# A nanobody on the helical face of a DUF7716 protein

The surface our nanobody covers is largely helical, with a patch of isoleucines and tyrosines bordered by acidic side chains and a short, glycine-rich loop. It belongs to a bacterial DUF7716 domain-containing protein.

Target sequence: MKLRDVLLKSEELDENDVVFAMKPWSLETEAKVVSFAPGDFVPRFLQDDLFEYFLEAPLIADIRSQITDEGGDPEEVLRILLYYAENDAFLQR

Starting nanobody: QVQLVESGGGLVQPGGSLRLSCAASGFDGNILVRGWYRQAPGKQRELVARFVLGDYTVYADSVKGRFTISGDNAKNTVYLQMNSLKPEDTAVYYCNALIGDYDSPRPLTSYWGQGTQVTVSS

Here is the predicted structure of the unmutated complex.
């Protein structure tokens, strides 16, 4: 499934869902959605080592809501999500 | 602290051109989404242009074809080239940035500049 399609349907994600995507990241890369129980360890890579942690569903929802509330269109949301993940913004210290 | 500084406003005749600049400082390398809004007296603030990662832009219908937004990430600066200016473009122009903030309960925080006046009059 394309990352674009996963993110466009992000309202269908469960709060425990995590998106993984194949590097190099683009909106056209392959992605997988995996659910984890609360408190579970979320790995950086899936067992096949092809899919890397992209973003979790609550963070995707928060960013989508903020951009939409400020008048952003869906394409803007997708590109901001990609940039946010690539720049690892909430892990910068 | 995050600061946005606009410049380039002024008085110009109809059909003239201006170039606005917005320089951002005081952040620690978080995401920046920069754009321009404007507010005329007695009207609500409206979108002029937004710039997302250099390859996706959004323009208000009233400025399409006349205004061009661009950026220089190395300087943390966003530009608005305004050509073929009309009296209805008269407004205070505000720069906006959207920055990741790990000290905030929200993943992104919106910042605004103080504005720069653009006046188009004969």
């Amino acid at each position: 499934m394309k990352l674009r399609d996963v993110l466009l349907k992000s309202e269908e994600l469960d709060e425990n869902d995590v998106v993984f995507a194949m590097k190099p990241w683009s909106l056209e890369t392959e992605a997988k959605v995996v659910s984890f129980a609360p408190g579970d360890f979320v790995p950086r890579f899936l067992q096949d080592d092809l899919f890397e942690y992209f973003l979790e569903a609550p963070l995707i929802a928060d960013i989508r809501s903020q951009i939409t509330d400020e008048g952003g269109d869906p394409e803007e949301v997708l590109r901001i999500l990609l940039y946010y993940a690539e720049n690892d913004a909430f892990l910068q210290r | 602290q995050v600061q946005l500084v606009e410049s380039g406003g002024g008085l110009v005749q109809p059909g003239g051109s201006l170039r606005l600049s917005c320089a951002a400082s005081g952040f620690d390398g978080n995401i920046l989404v920069r754009g321009w809004y404007r507010q005329a007296p007695g009207k609500q603030r409206e979108l002029v242009a937004r710039f997302v990662l250099g390859d996706y832009t959004v323009y208000a219908d009233s400025v399409k074809g006349r205004f061009t937004i661009s950026g220089d990430n190395a300087k943390n600066t966003v530009y608005l080239q305004m050509n073929s200016l009309k009296p209805e473009d008269t407004a205070v122009y505000y720069c906006n940035a959207l920055i990741g903030d790990y000290d905030s309960p929200r993943p992104l925080t919106s910042y605004w500049g103080q504005g720069t006046q653009v006046t188009v009059s004969s």

Residues are numbered sequentially along each chain, without an antibody numbering scheme. Every structure and every shift in binding comes from computation, and none has been checked by experiment. We compare each design with the best so far, called the reference.

## CDR3 and CDR1 on the hydrophobic patch

We begin with lysine in place of Pro107, in CDR3, which is expected to help. The proline rests against target Leu59, Asp62, Ile63 and Tyr84, whereas the lysine only grazes Gln66. The nanobody shifts, however, giving up some CDR2 contacts while its Asn30 hydrogen-bonds to target Tyr83 and its Leu32 meets Ile80. The benefit may come from that resettling. This design becomes the reference.

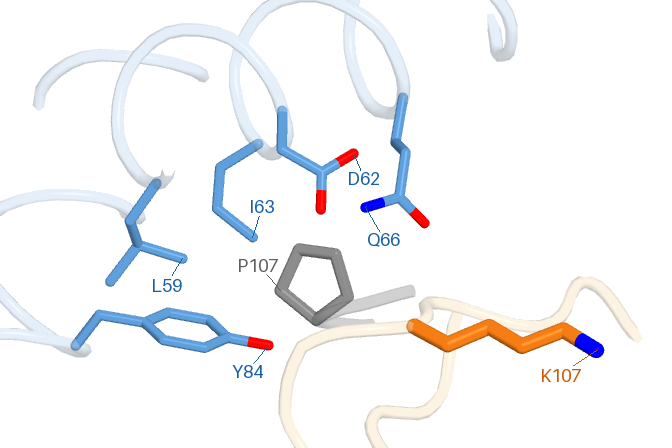
Lysine in place of Pro107 near target Leu59, Asp62, Ile63, Gln66 and Tyr84, with the old side chain gray, the new one orange and the target's residues blue. The close-ups each come from a single predicted structure, whose polar contacts are dashed; a bond that most other predictions lack is treated as absent in the text.

Next come tyrosine in place of Leu32 and methionine in place of Arg34, both in CDR1, with valine in place of Asp101 in CDR3. Together they are expected to help, and all three carry forward. The tyrosine keeps the leucine's contacts with target Ile80, Tyr83 and Tyr84 and adds a hydrogen bond to Asp88, while nanobody Arg50 gains a salt bridge to target Glu70. Positions 34 and 101 make no lasting contact before or after. The tyrosine is a plausible contributor, but this design cannot divide the credit.

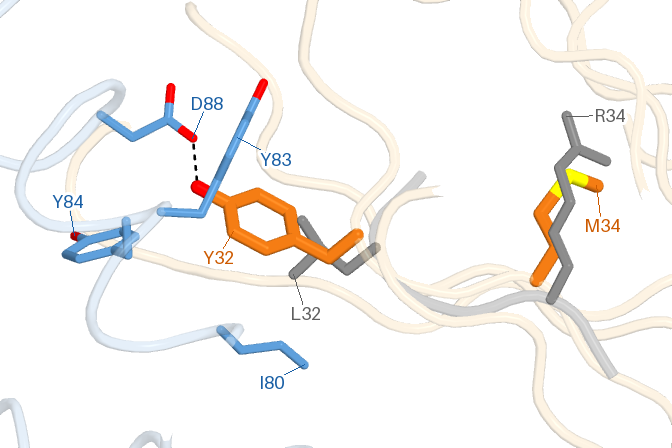
Tyrosine in place of Leu32 and methionine in place of Arg34, with target Ile80, Tyr83, Tyr84 and Asp88.

## CDR2, the acidic border and neighboring contacts

Lysine in place of Asn30, isoleucine in place of Val33 and serine in place of Arg50 are expected to hurt badly. No reliable pose emerges, so we can only reason from the reference. There, Asn30 hydrogen-bonds to target Asp88, Val33 brushes Glu76 and Ile80, and Arg50, in CDR2, forms salt bridges with both Glu70 and Glu76. A short, neutral serine could not make those bridges.

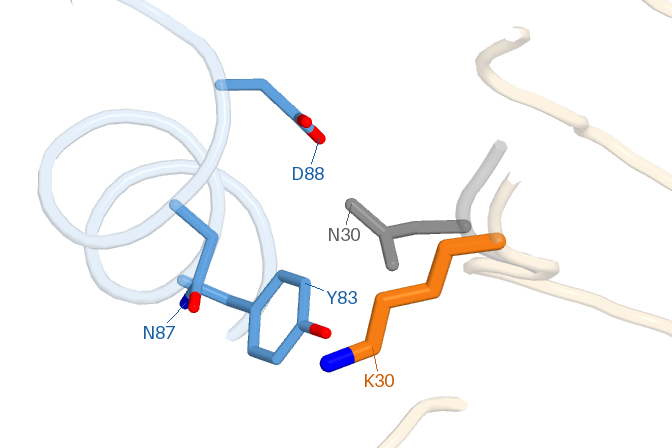
Lysine in place of Asn30, laid onto the reference pose beside target Tyr83, Asn87 and Asp88.

With phenylalanine in place of Arg50, tryptophan in place of Tyr56 and histidine in place of Leu98, we again expect heavy damage, and the pose is uncertain. The charge facing the glutamates is gone, as is the tyrosine that hydrogen-bonds to target Asp73 and lies along Glu75, Glu76 and Arg79. Leu98, in CDR3, has only light contacts to lose. Any of the three could contribute.

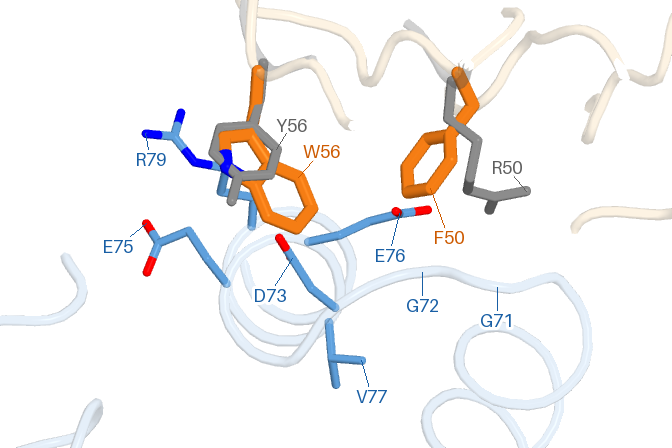
Tryptophan in place of Tyr56 and phenylalanine in place of Arg50, laid onto the reference pose near target Asp73, Glu75, Glu76 and Arg79.

Now take lysine in place of Arg50, asparagine in place of Pro105 and lysine in place of Arg106. This design is also expected to hurt greatly. Lys50 keeps the salt bridge to target Glu76 but lets go of Glu70. Lys106 keeps a backbone hydrogen bond to target Tyr84 but loses the bridge to Glu56, and position 105 stays out of steady contact. Charge alone may be insufficient, since arginine's broad tip can engage more partners than lysine's.

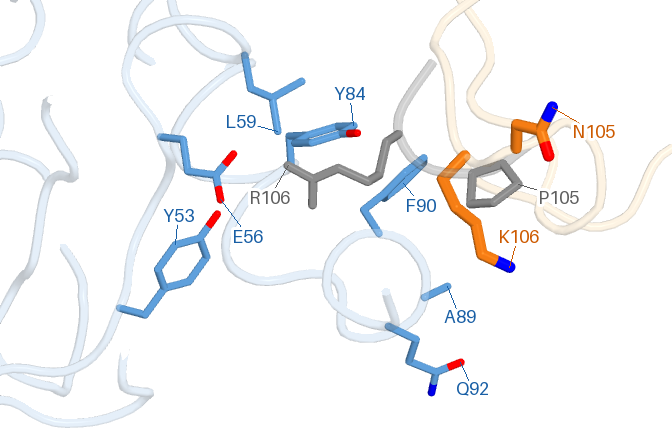
Lysine in place of Arg106 and asparagine in place of Pro105, near target Glu56, Leu59 and Tyr84.

## CDR3 along the helices

A large setback is expected from serine in place of Asn30, lysine in place of Arg106 and glycine in place of Leu108. The complex cannot be modelled with confidence. In the reference, Asn30 and Arg106 reach target Asp88 and Glu56 respectively, while Leu108 nestles against Ile63 and Tyr84 and hydrogen-bonds through its backbone to Gln66. Glycine would leave that hydrophobic spot empty, though the other replacements may matter too.

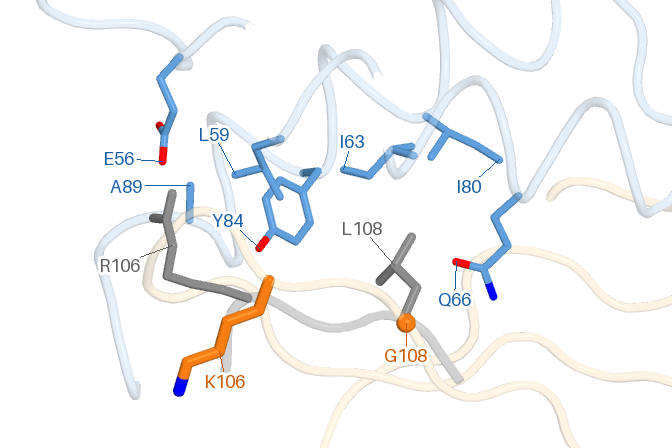
Lysine in place of Arg106 and glycine in place of Leu108, laid onto the reference pose near target Glu56, Ile63, Gln66 and Tyr84.

Alanine in place of Gly100, on its own, is expected to make little difference. The glycine has no steady partner, and the alanine touches target Asp88. A methyl group apparently offers little to a carboxylate, and the reference stays as it is.

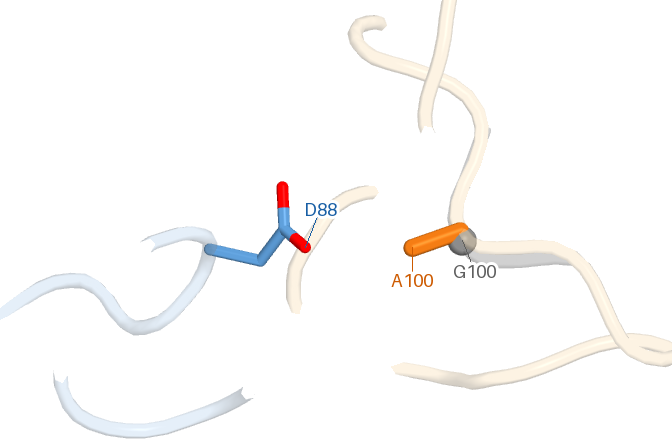
Alanine in place of Gly100, beside target Asp88.

Isoleucine in place of Leu98 is expected to hurt. It sits more snugly on target Ile67 and Glu70, which the leucine only skims, along with Gln66. But the nanobody loses Leu47's contact with target Gly71, Arg50's bridge to Glu70 and Arg106's backbone bond to Tyr84. A closer local fit seems to come at its neighbors' expense.

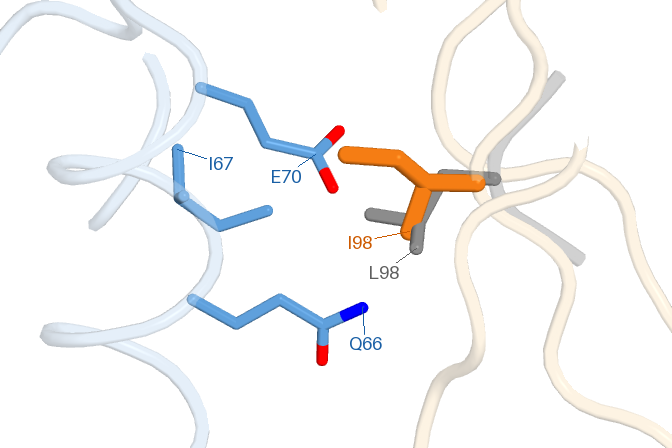
Isoleucine in place of Leu98, with target Gln66, Ile67 and Glu70.

## CDR1 beside the target's tyrosines

We expect tryptophan in place of Tyr32 to hurt as well. The larger ring still covers target Ile80, Tyr83 and Tyr84, but the hydrogen bond to Asp88 disappears, and nanobody Asn30 comes off Tyr83. Arg106 gains contacts with target Tyr53 and Tyr84, evidently without compensating. Because this replacement stands alone, it suggests that tyrosine's size and hydroxyl suit the site.

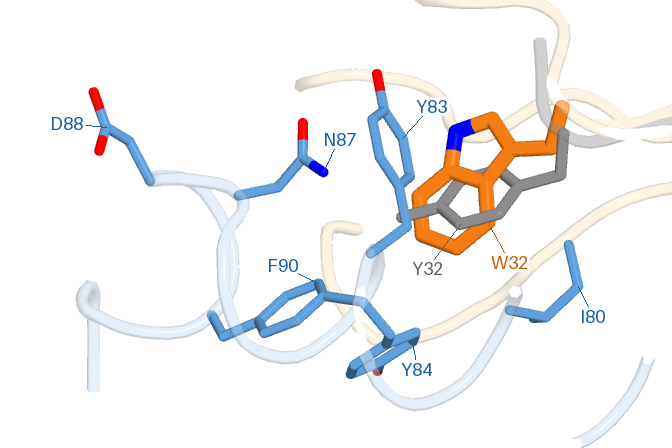
Tryptophan in place of Tyr32, with target Ile80, Tyr83, Tyr84 and Asp88.

Combining leucine in place of Tyr32, tyrosine in place of Leu53 and lysine in place of Leu98 is expected to hurt severely. Leu32 loses target Ile80 and Asp88. Nanobody Tyr53, in CDR2, retains only Tyr83 from the leucine's contacts with target Arg79, Ile80 and Tyr83. Lys98 does gain a salt bridge to Glu70, but that seems a poor exchange for the lost packing.

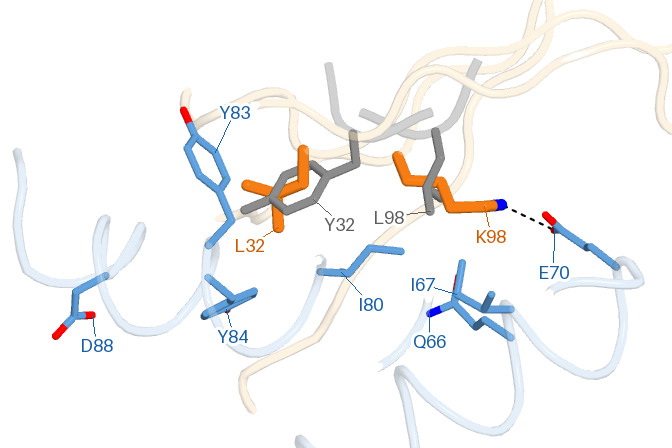
Leucine in place of Tyr32 and lysine in place of Leu98, near target Ile67, Glu70, Ile80, Tyr83, Tyr84 and Asp88.

Phenylalanine in place of Tyr32, isoleucine in place of Leu53 and leucine in place of Ser110 bring another steep expected decline, with no dependable pose. Two hydroxyls vanish: Tyr32's, which bonds to target Asp88, and that of Ser110 in CDR3, which bonds to Glu70. Isoleucine also reshapes the side chain lying on target Arg79, Ile80 and Tyr83. We cannot separate these effects.

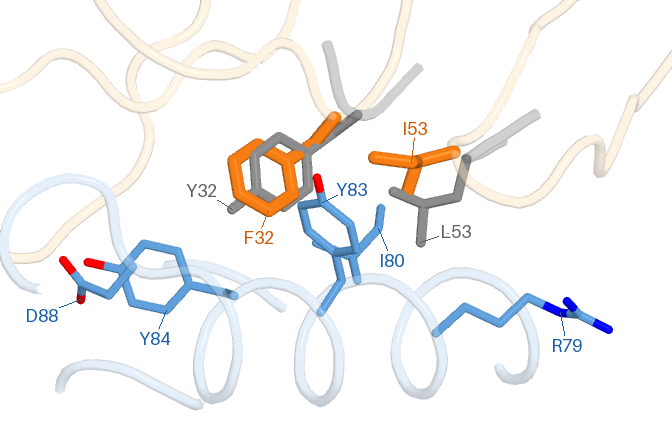
Phenylalanine in place of Tyr32 and isoleucine in place of Leu53, laid onto the reference pose near target Arg79, Ile80, Tyr83 and Asp88.

## Around target Asp88 and Tyr84

The next design has glycine in place of Asn30, lysine in place of Val58 and glutamate in place of Arg106, and is expected to hurt a great deal. Gly30 gives up target Tyr83 and Asp88, and Glu106 gives up Glu56 and Tyr84, perhaps repelled by the acidic surface. Lys58, in CDR2, trades the valine's faint contacts for a hydrogen bond to the backbone of target Gly71, apparently too little to offset the losses.

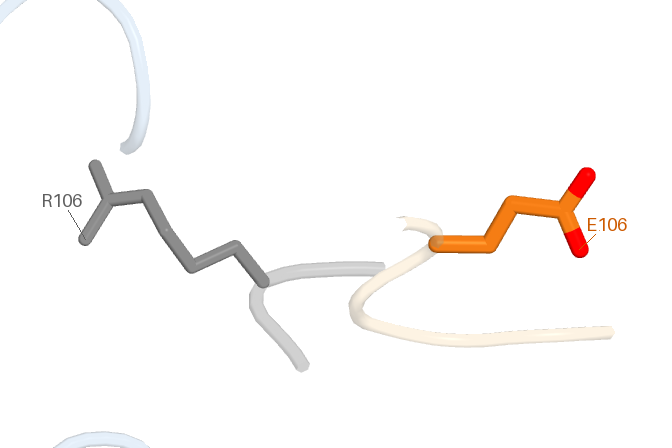
Glutamate in place of Arg106, with the earlier nanobody laid onto the new pose and no target residue close enough to draw.

Alanine in place of Gly100, isoleucine in place of Pro105 and arginine in place of Lys107 are together expected to help, giving us a new reference. Their own contacts are light. Ala100 and Ile105, at previously unengaged positions, graze target Asp88 and the Tyr84 and Leu91 pair respectively, and Arg107 brushes Tyr84 as the lysine does. Meanwhile, nanobody Arg106 moves its salt bridge from target Glu56 to Asp88, and Arg50 loses its bond to the Glu70 backbone. Since the alanine does little alone, the gain may reflect how the combination arranges CDR3.

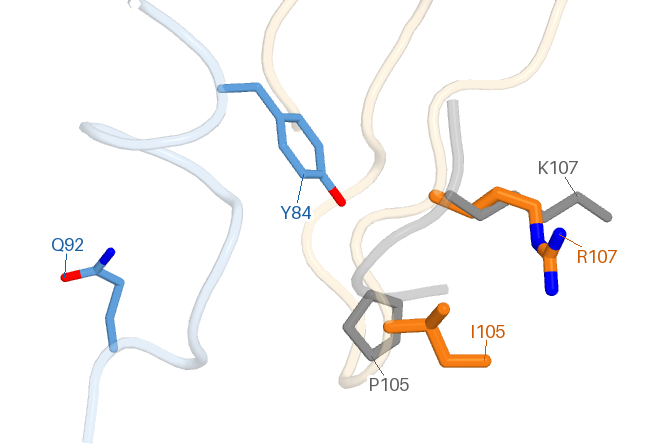
Isoleucine in place of Pro105 and arginine in place of Lys107, near target Tyr84 and Gln92.

From there, glycine in place of Leu98, asparagine in place of Arg106 and glutamate in place of Leu108 are expected to do major harm. The nanobody adopts a different pose. Gly98 has no steady contact, Asn106 leaves target Asp88 and Tyr84, and Glu108 leaves Ile63, Gln66 and Tyr84 to pair its backbone with target Val33 and Ser35. Removing two hydrophobic side chains and a salt bridge plausibly undoes CDR3's hold on the helices.

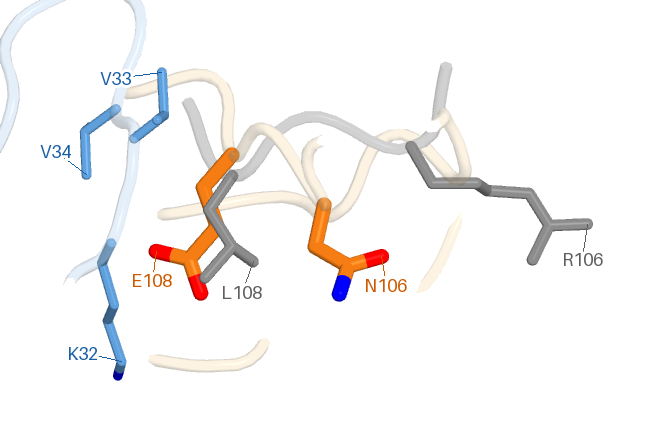
Glutamate in place of Leu108 and asparagine in place of Arg106, with the earlier nanobody laid onto the new pose near target Lys32, Val33 and Val34.

Lysine in place of Tyr32, isoleucine in place of Leu98 and arginine in place of Leu108 are expected to hurt sharply, and no trustworthy pose results. The isoleucine is already unfavorable alone in the earlier reference. The other two put charges where the nanobody covers target Ile63, Ile80, Tyr83 and Tyr84, a probable mismatch even on an acidic protein.

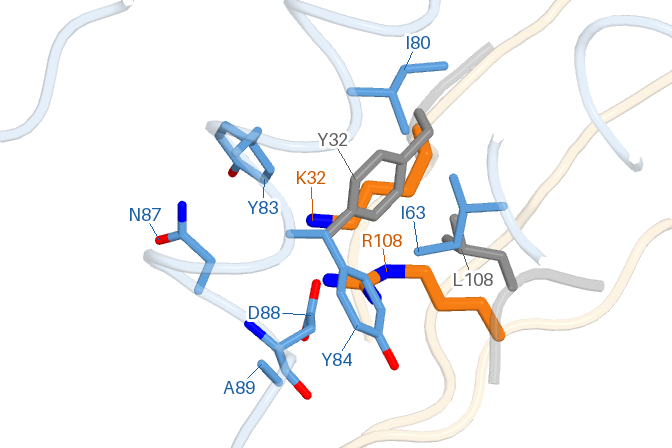
Lysine in place of Tyr32 and arginine in place of Leu108, laid onto the reference pose near target Ile63, Ile80, Tyr83, Tyr84 and Asp88.

Lysine in place of Leu108, with nothing else changed, is expected to hurt badly. Without a credible pose, we infer that a charged, flexible chain cannot replace the leucine against target Ile63 and Tyr84. A need for hydrophobic packing here also fits the designs carrying glycine, glutamate or arginine.

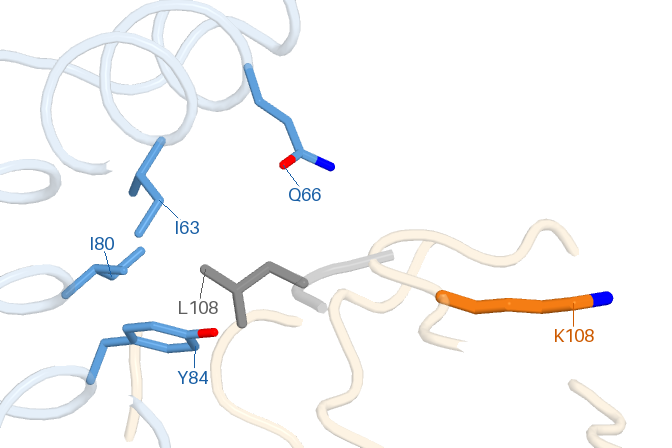
Lysine in place of Leu108, laid onto the reference pose near target Ile63, Gln66, Ile80 and Tyr84.

## What this surface asks of a binder

The best design overall carries Tyr32, Met34, Ala100, Val101, Ile105 and Arg107. It is predicted to bind far better than the starting nanobody, and its interface is modelled with confidence.

Final nanobody: QVQLVESGGGLVQPGGSLRLSCAASGFDGNIYVMGWYRQAPGKQRELVARFVLGDYTVYADSVKGRFTISGDNAKNTVYLQMNSLKPEDTAVYYCNALIAVYDSIRRLTSYWGQGTQVTVSS

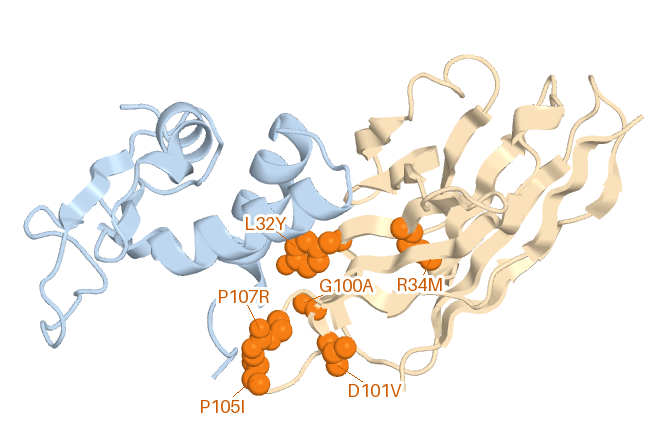
The final complex, with the target pale blue, the nanobody pale orange and side chains that differ from the start as orange spheres.

The predictions favor covering the hydrophobic patch with well-fitted side chains: Leu108 on target Ile63 and Tyr84, Leu53 on Ile80 and Tyr83, and Tyr32 across Ile80 and both tyrosines, its hydroxyl reaching Asp88.

Around that patch, they favor matched polar partners. Nanobody Arg50 bridges target Glu70 and Glu76, Arg106 and Asn30 engage Asp88, Tyr56 bonds to Asp73, and Asp55 pairs with Arg79. Ser110 and framework Tyr37 also hold target Glu70, while framework Leu47 rests on Gly71.

Single replacements give the clearest predicted warnings: avoid lysine at nanobody position 108, tryptophan at 32 and isoleucine at 98. Losing the arginine at 50 or 106 also looks costly, though that evidence comes only from combinations. Above all, the predictions favor keeping these contacts together over gaining one at the expense of the rest.